# Antibody Fv design against a lactococcin 972 family bacteriocin

The target is a lactococcin 972 family bacteriocin from Erysipelothrix, or possibly one domain of it.

Target sequence: MKKNVIISCLLLTMMTGHISADSGWYNEGWSNIDFAGKACNSKTTVYSPNYEYIRTWVKMGNRRHTNTKYFPNEGDSVHTWIVGRFDQTCEYGVDADD

Starting Fv: VH: EVQLVQSGAEVKKPGESLKISCKGSGYTFTNYFIGWVRQMPGKGLEWMGIILTSRGATRYSPSFQGQVTISADKSISTAYLQWSSLKASDTAMYYCARFDNDDQKYDFWGQGTLVTVSS VL: DIQMTQSPSSLSASVGDRVTITCRASQSIEDKLNWYQQKPGKAPKLLIYAASKLQSGVPSRFSGSGSGTDFTLTISSLQPEDFATYYCQQTFTFPFTFGQGTKVEVK

Structure prediction before any mutation:
């Protein structure tokens, strides 16, 4: 049995995207599942340079993690993730201040 | 090799203006922020504010808003801290530091500029 | 603004001692905490960022831990060059406030 095939079968990726026509950012949320647990991911990409900051966040149960880019340029991205149990729900989002 | 070189020590009287400098070298100046930090004699570090050197966007600590001006001239890779009217309480060491926005850290620091304001 | 409170304000230690310094934030800053070392007459030097990540060129005897509001800097075996003042700093939100410092002195 090939080890690479088993690892590929154990990795599940579920993606969601959010585009706001009236905002200057795009967010992608996804989850990966492997033998270590479930990882919830959030990545925000900026296409308007008018923000004091862009903050991407994930939440998993009572735990929340963020990553921030201050005064982002067009095309900048910021990504964060958190690991938990299979049965925990991933929540994703963006905080922005212009 | 990354370096931040600050202008020399200053001795001033209250009411005088002052502009001190911080020149970056060994890296792409416009890819980083420059922050300014005050240290009064025998005291700790105080965050004053930060500038995005590529666009000139600034943010100040509330304690320093309206008290100082942070600016940059990207054509010569230099950031500035300036006062329009110095007070004796401005006597301190002033550091500039490069802010890495990917890791949110001040990874390289200037040597400091001592500003002495006395009658 | 987020207040950063360090403990202790000073301590005396001998070479070889395990030294622990704490930093508490007035609200959660997740893991957005840096540790700096400053020797007299010198600029601060970054030791730890993101609560636990060792800056390049910093000896492995330095380590950081914690998340949320409570953070610890540990020196596993104090060396003569480690007598200095240590500062924590949060970079979760502006203003990027520092702790008041912890002075590590020779016993």

The site comprises strand residues Glu52, Arg55 and Arg64 through Tyr70, along with loop residues Pro49, Tyr51 and Phe71 through Asn73. Target residues have no prefix, while H: and L: mark the antibody's heavy and light chains, each numbered sequentially.

All structures and binding outcomes here are computed, and none comes from an experiment. Each candidate makes one change to the template, the best design so far.

## H:L52D

H:L52D is predicted to make the antibody a far more potent binder than the starting design, which has no reliable placement on the target. The new H:Asp52, in CDR-H2, rests against Phe71. A smaller, polar side chain may help the loop settle there, though there are no earlier contacts to compare. This candidate becomes the template.

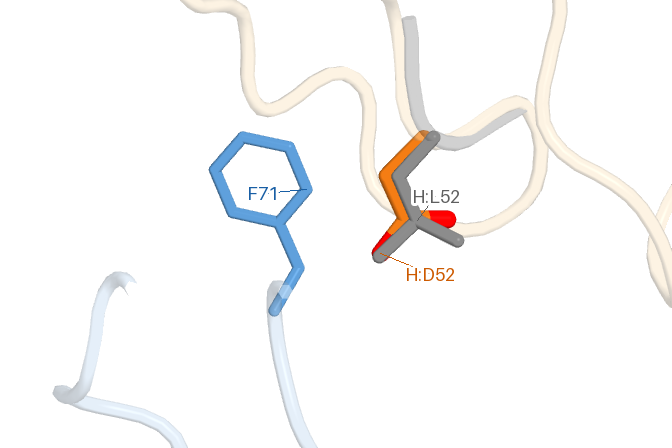
H:L52D beside Phe71, with the old side chain gray, the new one orange and the target blue. Only one of the repeated predictions is pictured each time, with dashes for its possible hydrogen bonds; a bond that most other predictions lack is treated as absent in the text.

## H:R55M

The model predicts that H:R55M greatly weakens the interface. In CDR-H2, H:Arg55 hydrogen-bonds to the backbone of Pro49, Phe71 and Pro72, and both bonds with and lies against Asn73. Methionine is also long but cannot donate these hydrogen bonds, which may be why the complex loses its defined arrangement.

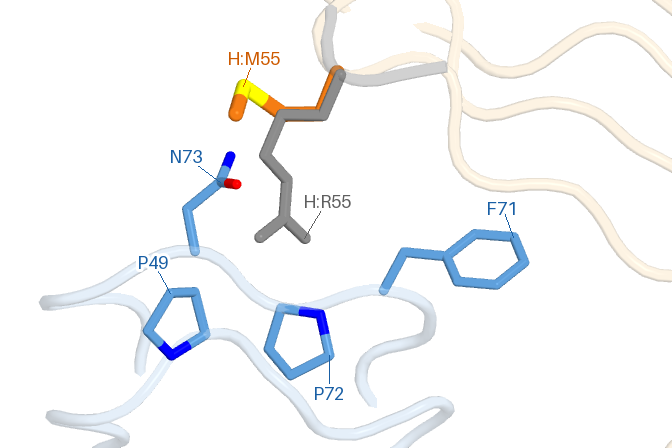
H:R55M with target residues Pro49, Phe71, Pro72 and Asn73.

## H:N101K

There is reason to expect much weaker binding with H:N101K. H:Asn101, in CDR-H3, sits against Tyr70 and hydrogen-bonds to its backbone. With lysine, the antibody cannot be placed reliably. The longer, charged side chain probably cannot reproduce that close fit.

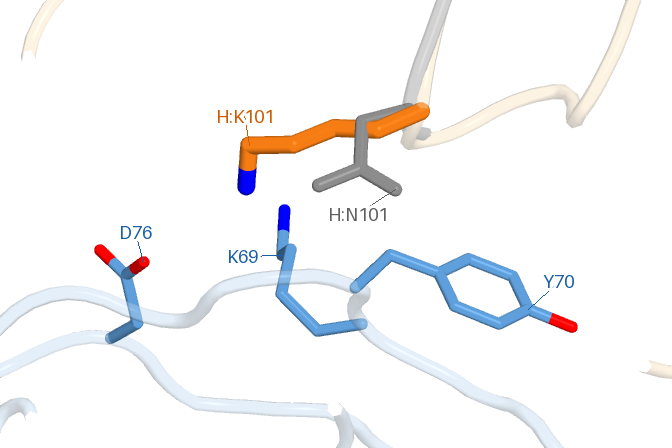
H:N101K laid onto the template's pose, with target residues Lys69, Tyr70 and Asp76.

## L:T93G

Our calculations indicate that L:T93G favors complex formation. Threonine and glycine at this CDR-L3 position both only graze Arg55 and Tyr70, so the contacts do not explain the gain. Glycine may let the loop adopt a more comfortable shape. The change is carried forward.

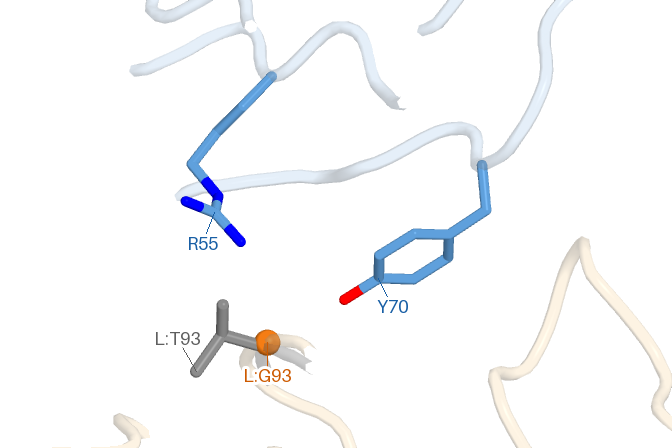
L:T93G with target residues Arg55 and Tyr70.

## L:F94T

L:F94T is predicted to leave the binder far less potent than the template. L:Phe94, in CDR-L3, nestles against Glu52, Tyr70 and Phe71, whereas the threonine candidate has no clear binding position. A small, polar side chain likely cannot cover the aromatic surface that the ring does.

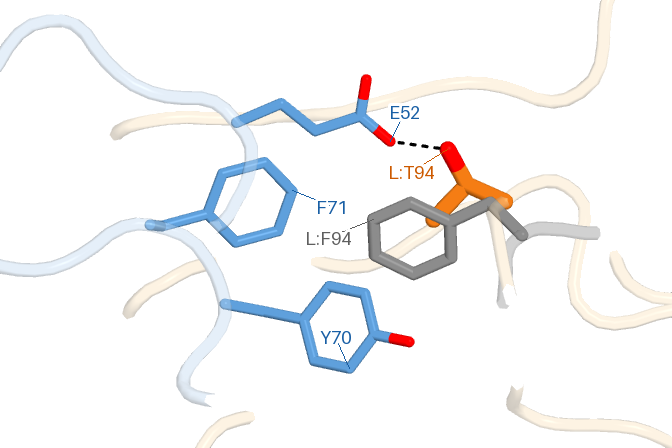
L:F94T with target residues Glu52, Tyr70 and Phe71.

## H:N101V

In the model, H:N101V severely weakens the interface. No dependable complex emerges to replace the one in which asparagine engages Tyr70. Valine is compact and uncharged, but its branched hydrocarbon cannot hydrogen-bond to the target backbone, suggesting that small size is not enough.

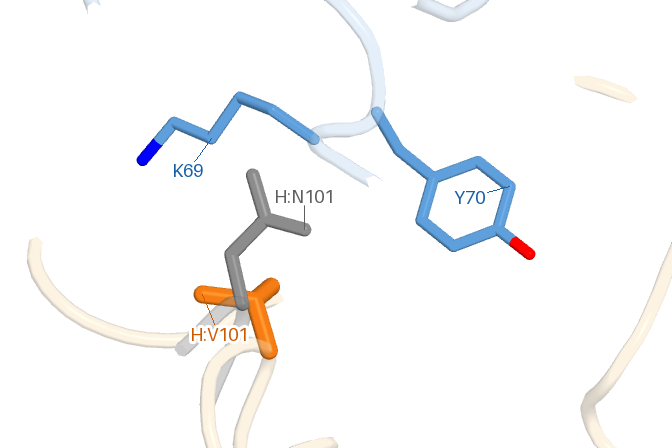
H:N101V with target residues Lys69 and Tyr70.

## L:F94Y

Binding is expected to be much weaker with L:F94Y. Tyrosine keeps phenylalanine's contacts with Glu52 and Tyr70 but loses the one with Phe71. The added hydroxyl may shift the ring or be hard to bury in this partly nonpolar patch.

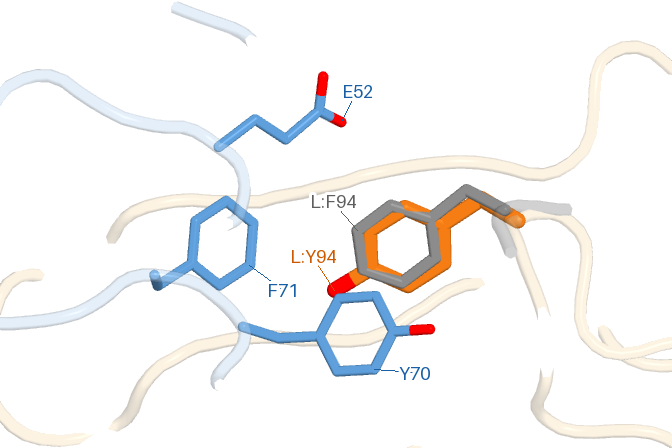
L:F94Y with target residues Glu52, Tyr70 and Phe71.

## L:D31N

By our calculations, L:D31N disfavors complex formation. L:Asp31, in CDR-L1, brushes His65, while asparagine makes no lasting contact with the target. Their shapes are similar, so the negative charge may matter, although such a faint contact is thin evidence.

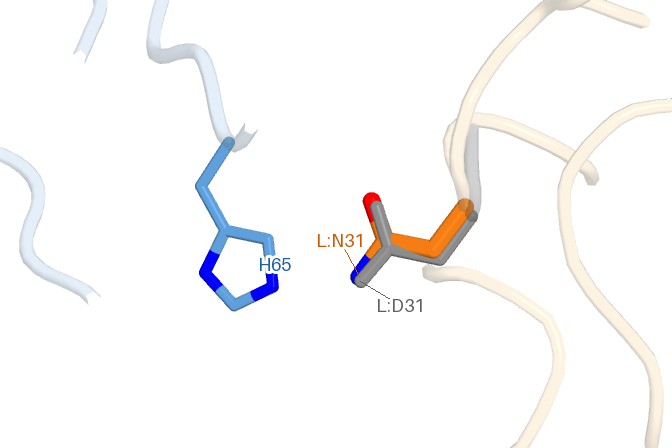
L:D31N with target residue His65.

## H:R55E

H:R55E lowers predicted binding potency relative to the template. Arginine's hydrogen bonds to Pro49, Phe71, Pro72 and Asn73 give way to a glancing contact with Asn73. Glutamate accepts hydrogen bonds, so it is probably a poor partner for backbone carbonyls that need a donor.

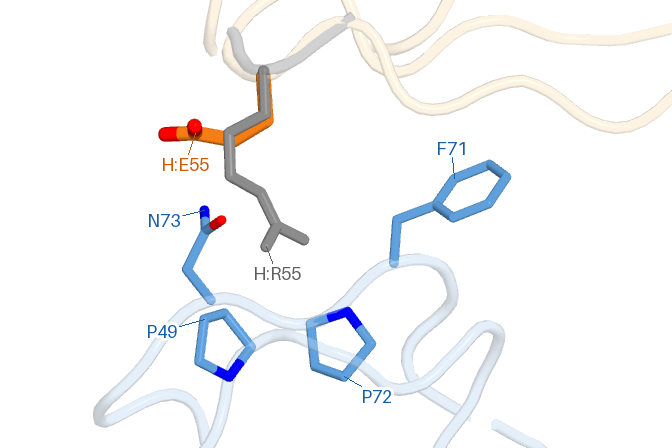
H:R55E with target residues Pro49, Phe71, Pro72 and Asn73.

## H:N101Y

The modelled interface is far weaker with H:N101Y. Where asparagine holds the backbone of Tyr70, tyrosine leaves the antibody's placement uncertain. Its hydroxyl can form hydrogen bonds, but probably sits too far out to replace the short amide.

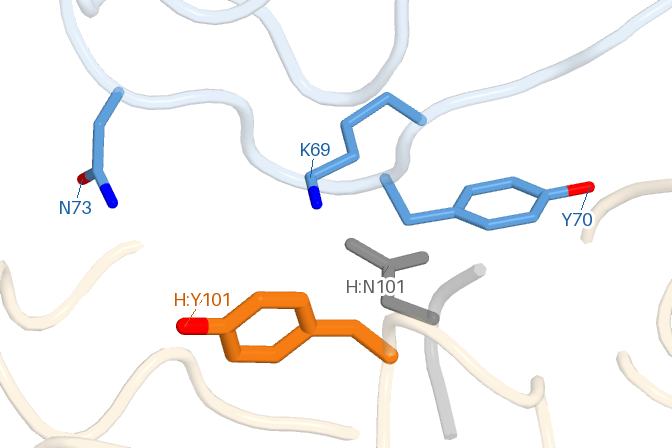
H:N101Y with target residues Lys69, Tyr70 and Asn73.

## H:N101F

We expect H:N101F to weaken binding sharply. The candidate yields no convincing bound arrangement. Phenylalanine could in principle stack with Tyr70, but added nonpolar surface apparently cannot make up for asparagine's fit and its bond to the target backbone.

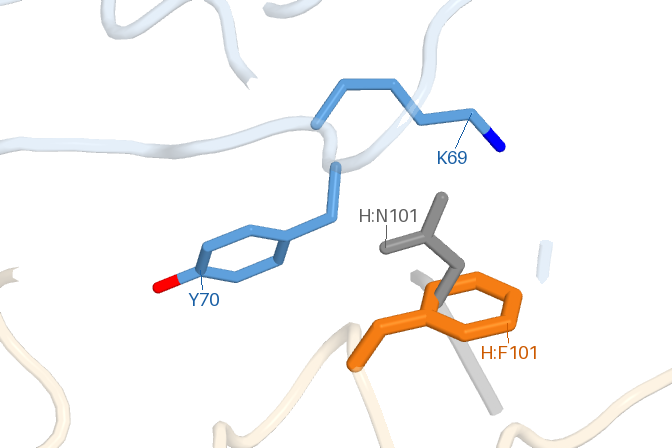
H:N101F with target residues Lys69 and Tyr70.

## L:G93L

The calculations indicate that L:G93L strongly disfavors complex formation. Glycine skims Arg55 and Tyr70, whereas leucine leans on Tyr53. Elsewhere, L:Glu30 gains a salt bridge with Arg64, and L:Phe92 settles against Arg55.

However, L:Glu30 loses its packing with His65 and its hydrogen bond to the Thr66 backbone, and L:Phe94 parts from Glu52. Bulk here seems to push the light chain into a less favorable arrangement despite the new contacts.

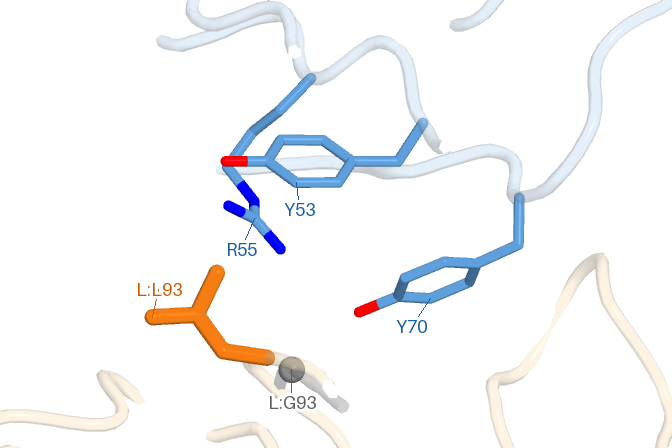
L:G93L with target residues Tyr53, Arg55 and Tyr70.

## H:R55Y

H:R55Y is predicted to render the binder less potent than the template. Tyrosine still lies against Asn73 but makes none of arginine's hydrogen bonds. Together with methionine and glutamate, this suggests that the position depends on arginine's ability to donate bonds in several directions.

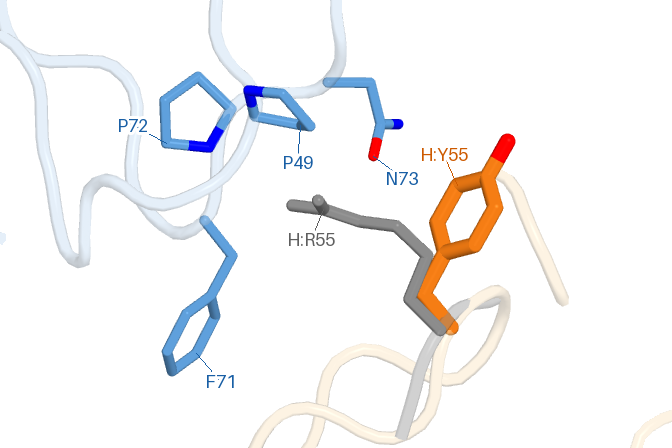
H:R55Y with target residues Pro49, Phe71, Pro72 and Asn73.

## H:A57R

The model predicts that H:A57R strengthens the interface. H:Ala57, in CDR-H2, contacts only Phe71. Arginine keeps that contact and adds hydrogen bonds to Asn73 and the backbone of Pro49, Phe71 and Pro72.

Meanwhile, H:Arg55 gives up its bonds to Phe71 and Pro72 and its packing against Asn73. The arginines appear to share these loops more effectively than one holds them alone. This candidate becomes the template.

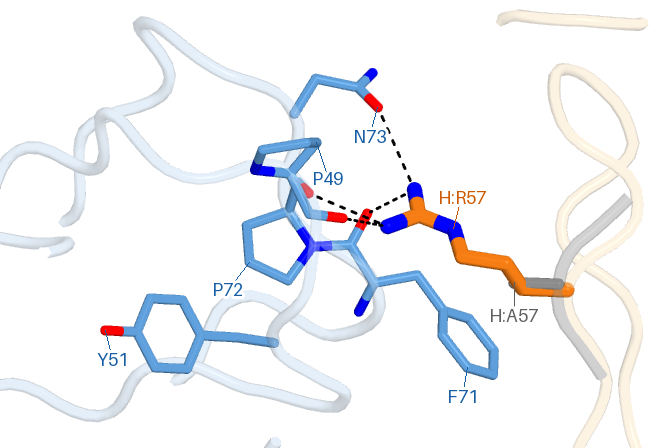
H:A57R with target residues Pro49, Tyr51, Phe71, Pro72 and Asn73.

## H:N101K revisited

On the updated template, H:N101K is expected to make binding weaker. Lysine loses asparagine's packing and backbone bond with Tyr70 and finds no stable partner. H:Arg55 regains its bond to the Pro72 backbone, but H:Arg57 loses its bond to Asn73 and H:Phe99 comes away from Tyr70. The penalty is smaller than before, perhaps because H:Arg57 helps hold the complex in place.

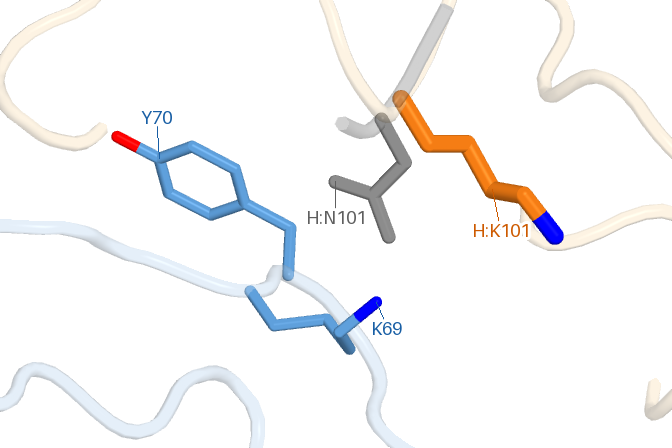
H:N101K with target residues Lys69 and Tyr70.

## H:L52D/H:A57R/L:T93G

The best design combines H:L52D/H:A57R/L:T93G. It is predicted to bind far better than the start, with moderate confidence in the modelled interface.

Final Fv: VH: EVQLVQSGAEVKKPGESLKISCKGSGYTFTNYFIGWVRQMPGKGLEWMGIIDTSRGRTRYSPSFQGQVTISADKSISTAYLQWSSLKASDTAMYYCARFDNDDQKYDFWGQGTLVTVSS VL: DIQMTQSPSSLSASVGDRVTITCRASQSIEDKLNWYQQKPGKAPKLLIYAASKLQSGVPSRFSGSGSGTDFTLTISSLQPEDFATYYCQQTFGFPFTFGQGTKVEVK

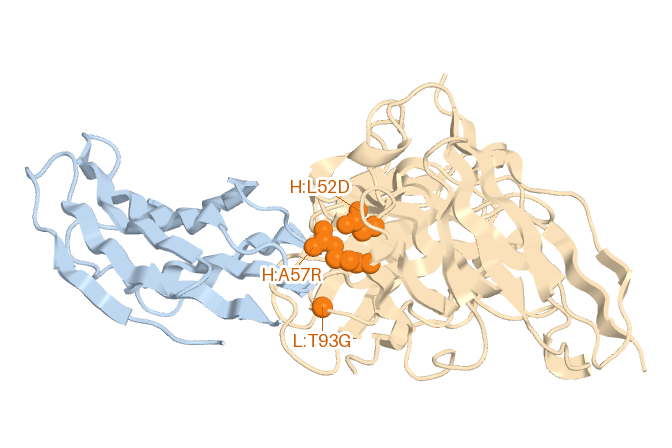
The whole complex, with the target pale blue, the binder pale orange and H:L52D/H:A57R/L:T93G marked by orange spheres.

## What the target wants from a binder

The predictions favor a largely aromatic cradle around Tyr70 and Phe71. H:Phe33 and L:Phe94 touch both, H:Phe99 and L:Phe96 meet Tyr70, and H:Ile50 and H:Asp52 meet Phe71. Aspartate is much preferred to leucine at H:52.

Around this core, they favor well-placed hydrogen bonds: arginines at H:55 and H:57 for the target's loop backbone and Asn73, and the short amide of H:Asn101 for the Tyr70 backbone. L:Asp31, which bonds to His65 in the final model, is preferred to asparagine. Salt bridges join H:Arg59 to Glu52 and H:Asp102 to Lys69, while L:Glu30 and L:Lys32 bond to Thr66, though no candidate changes these residues.

The predictions argue against replacing H:Arg55 or H:Asn101, and against shrinking L:Phe94 or adding a hydroxyl to it. At L:93 they favor glycine over a bulkier side chain, even one that brings new contacts.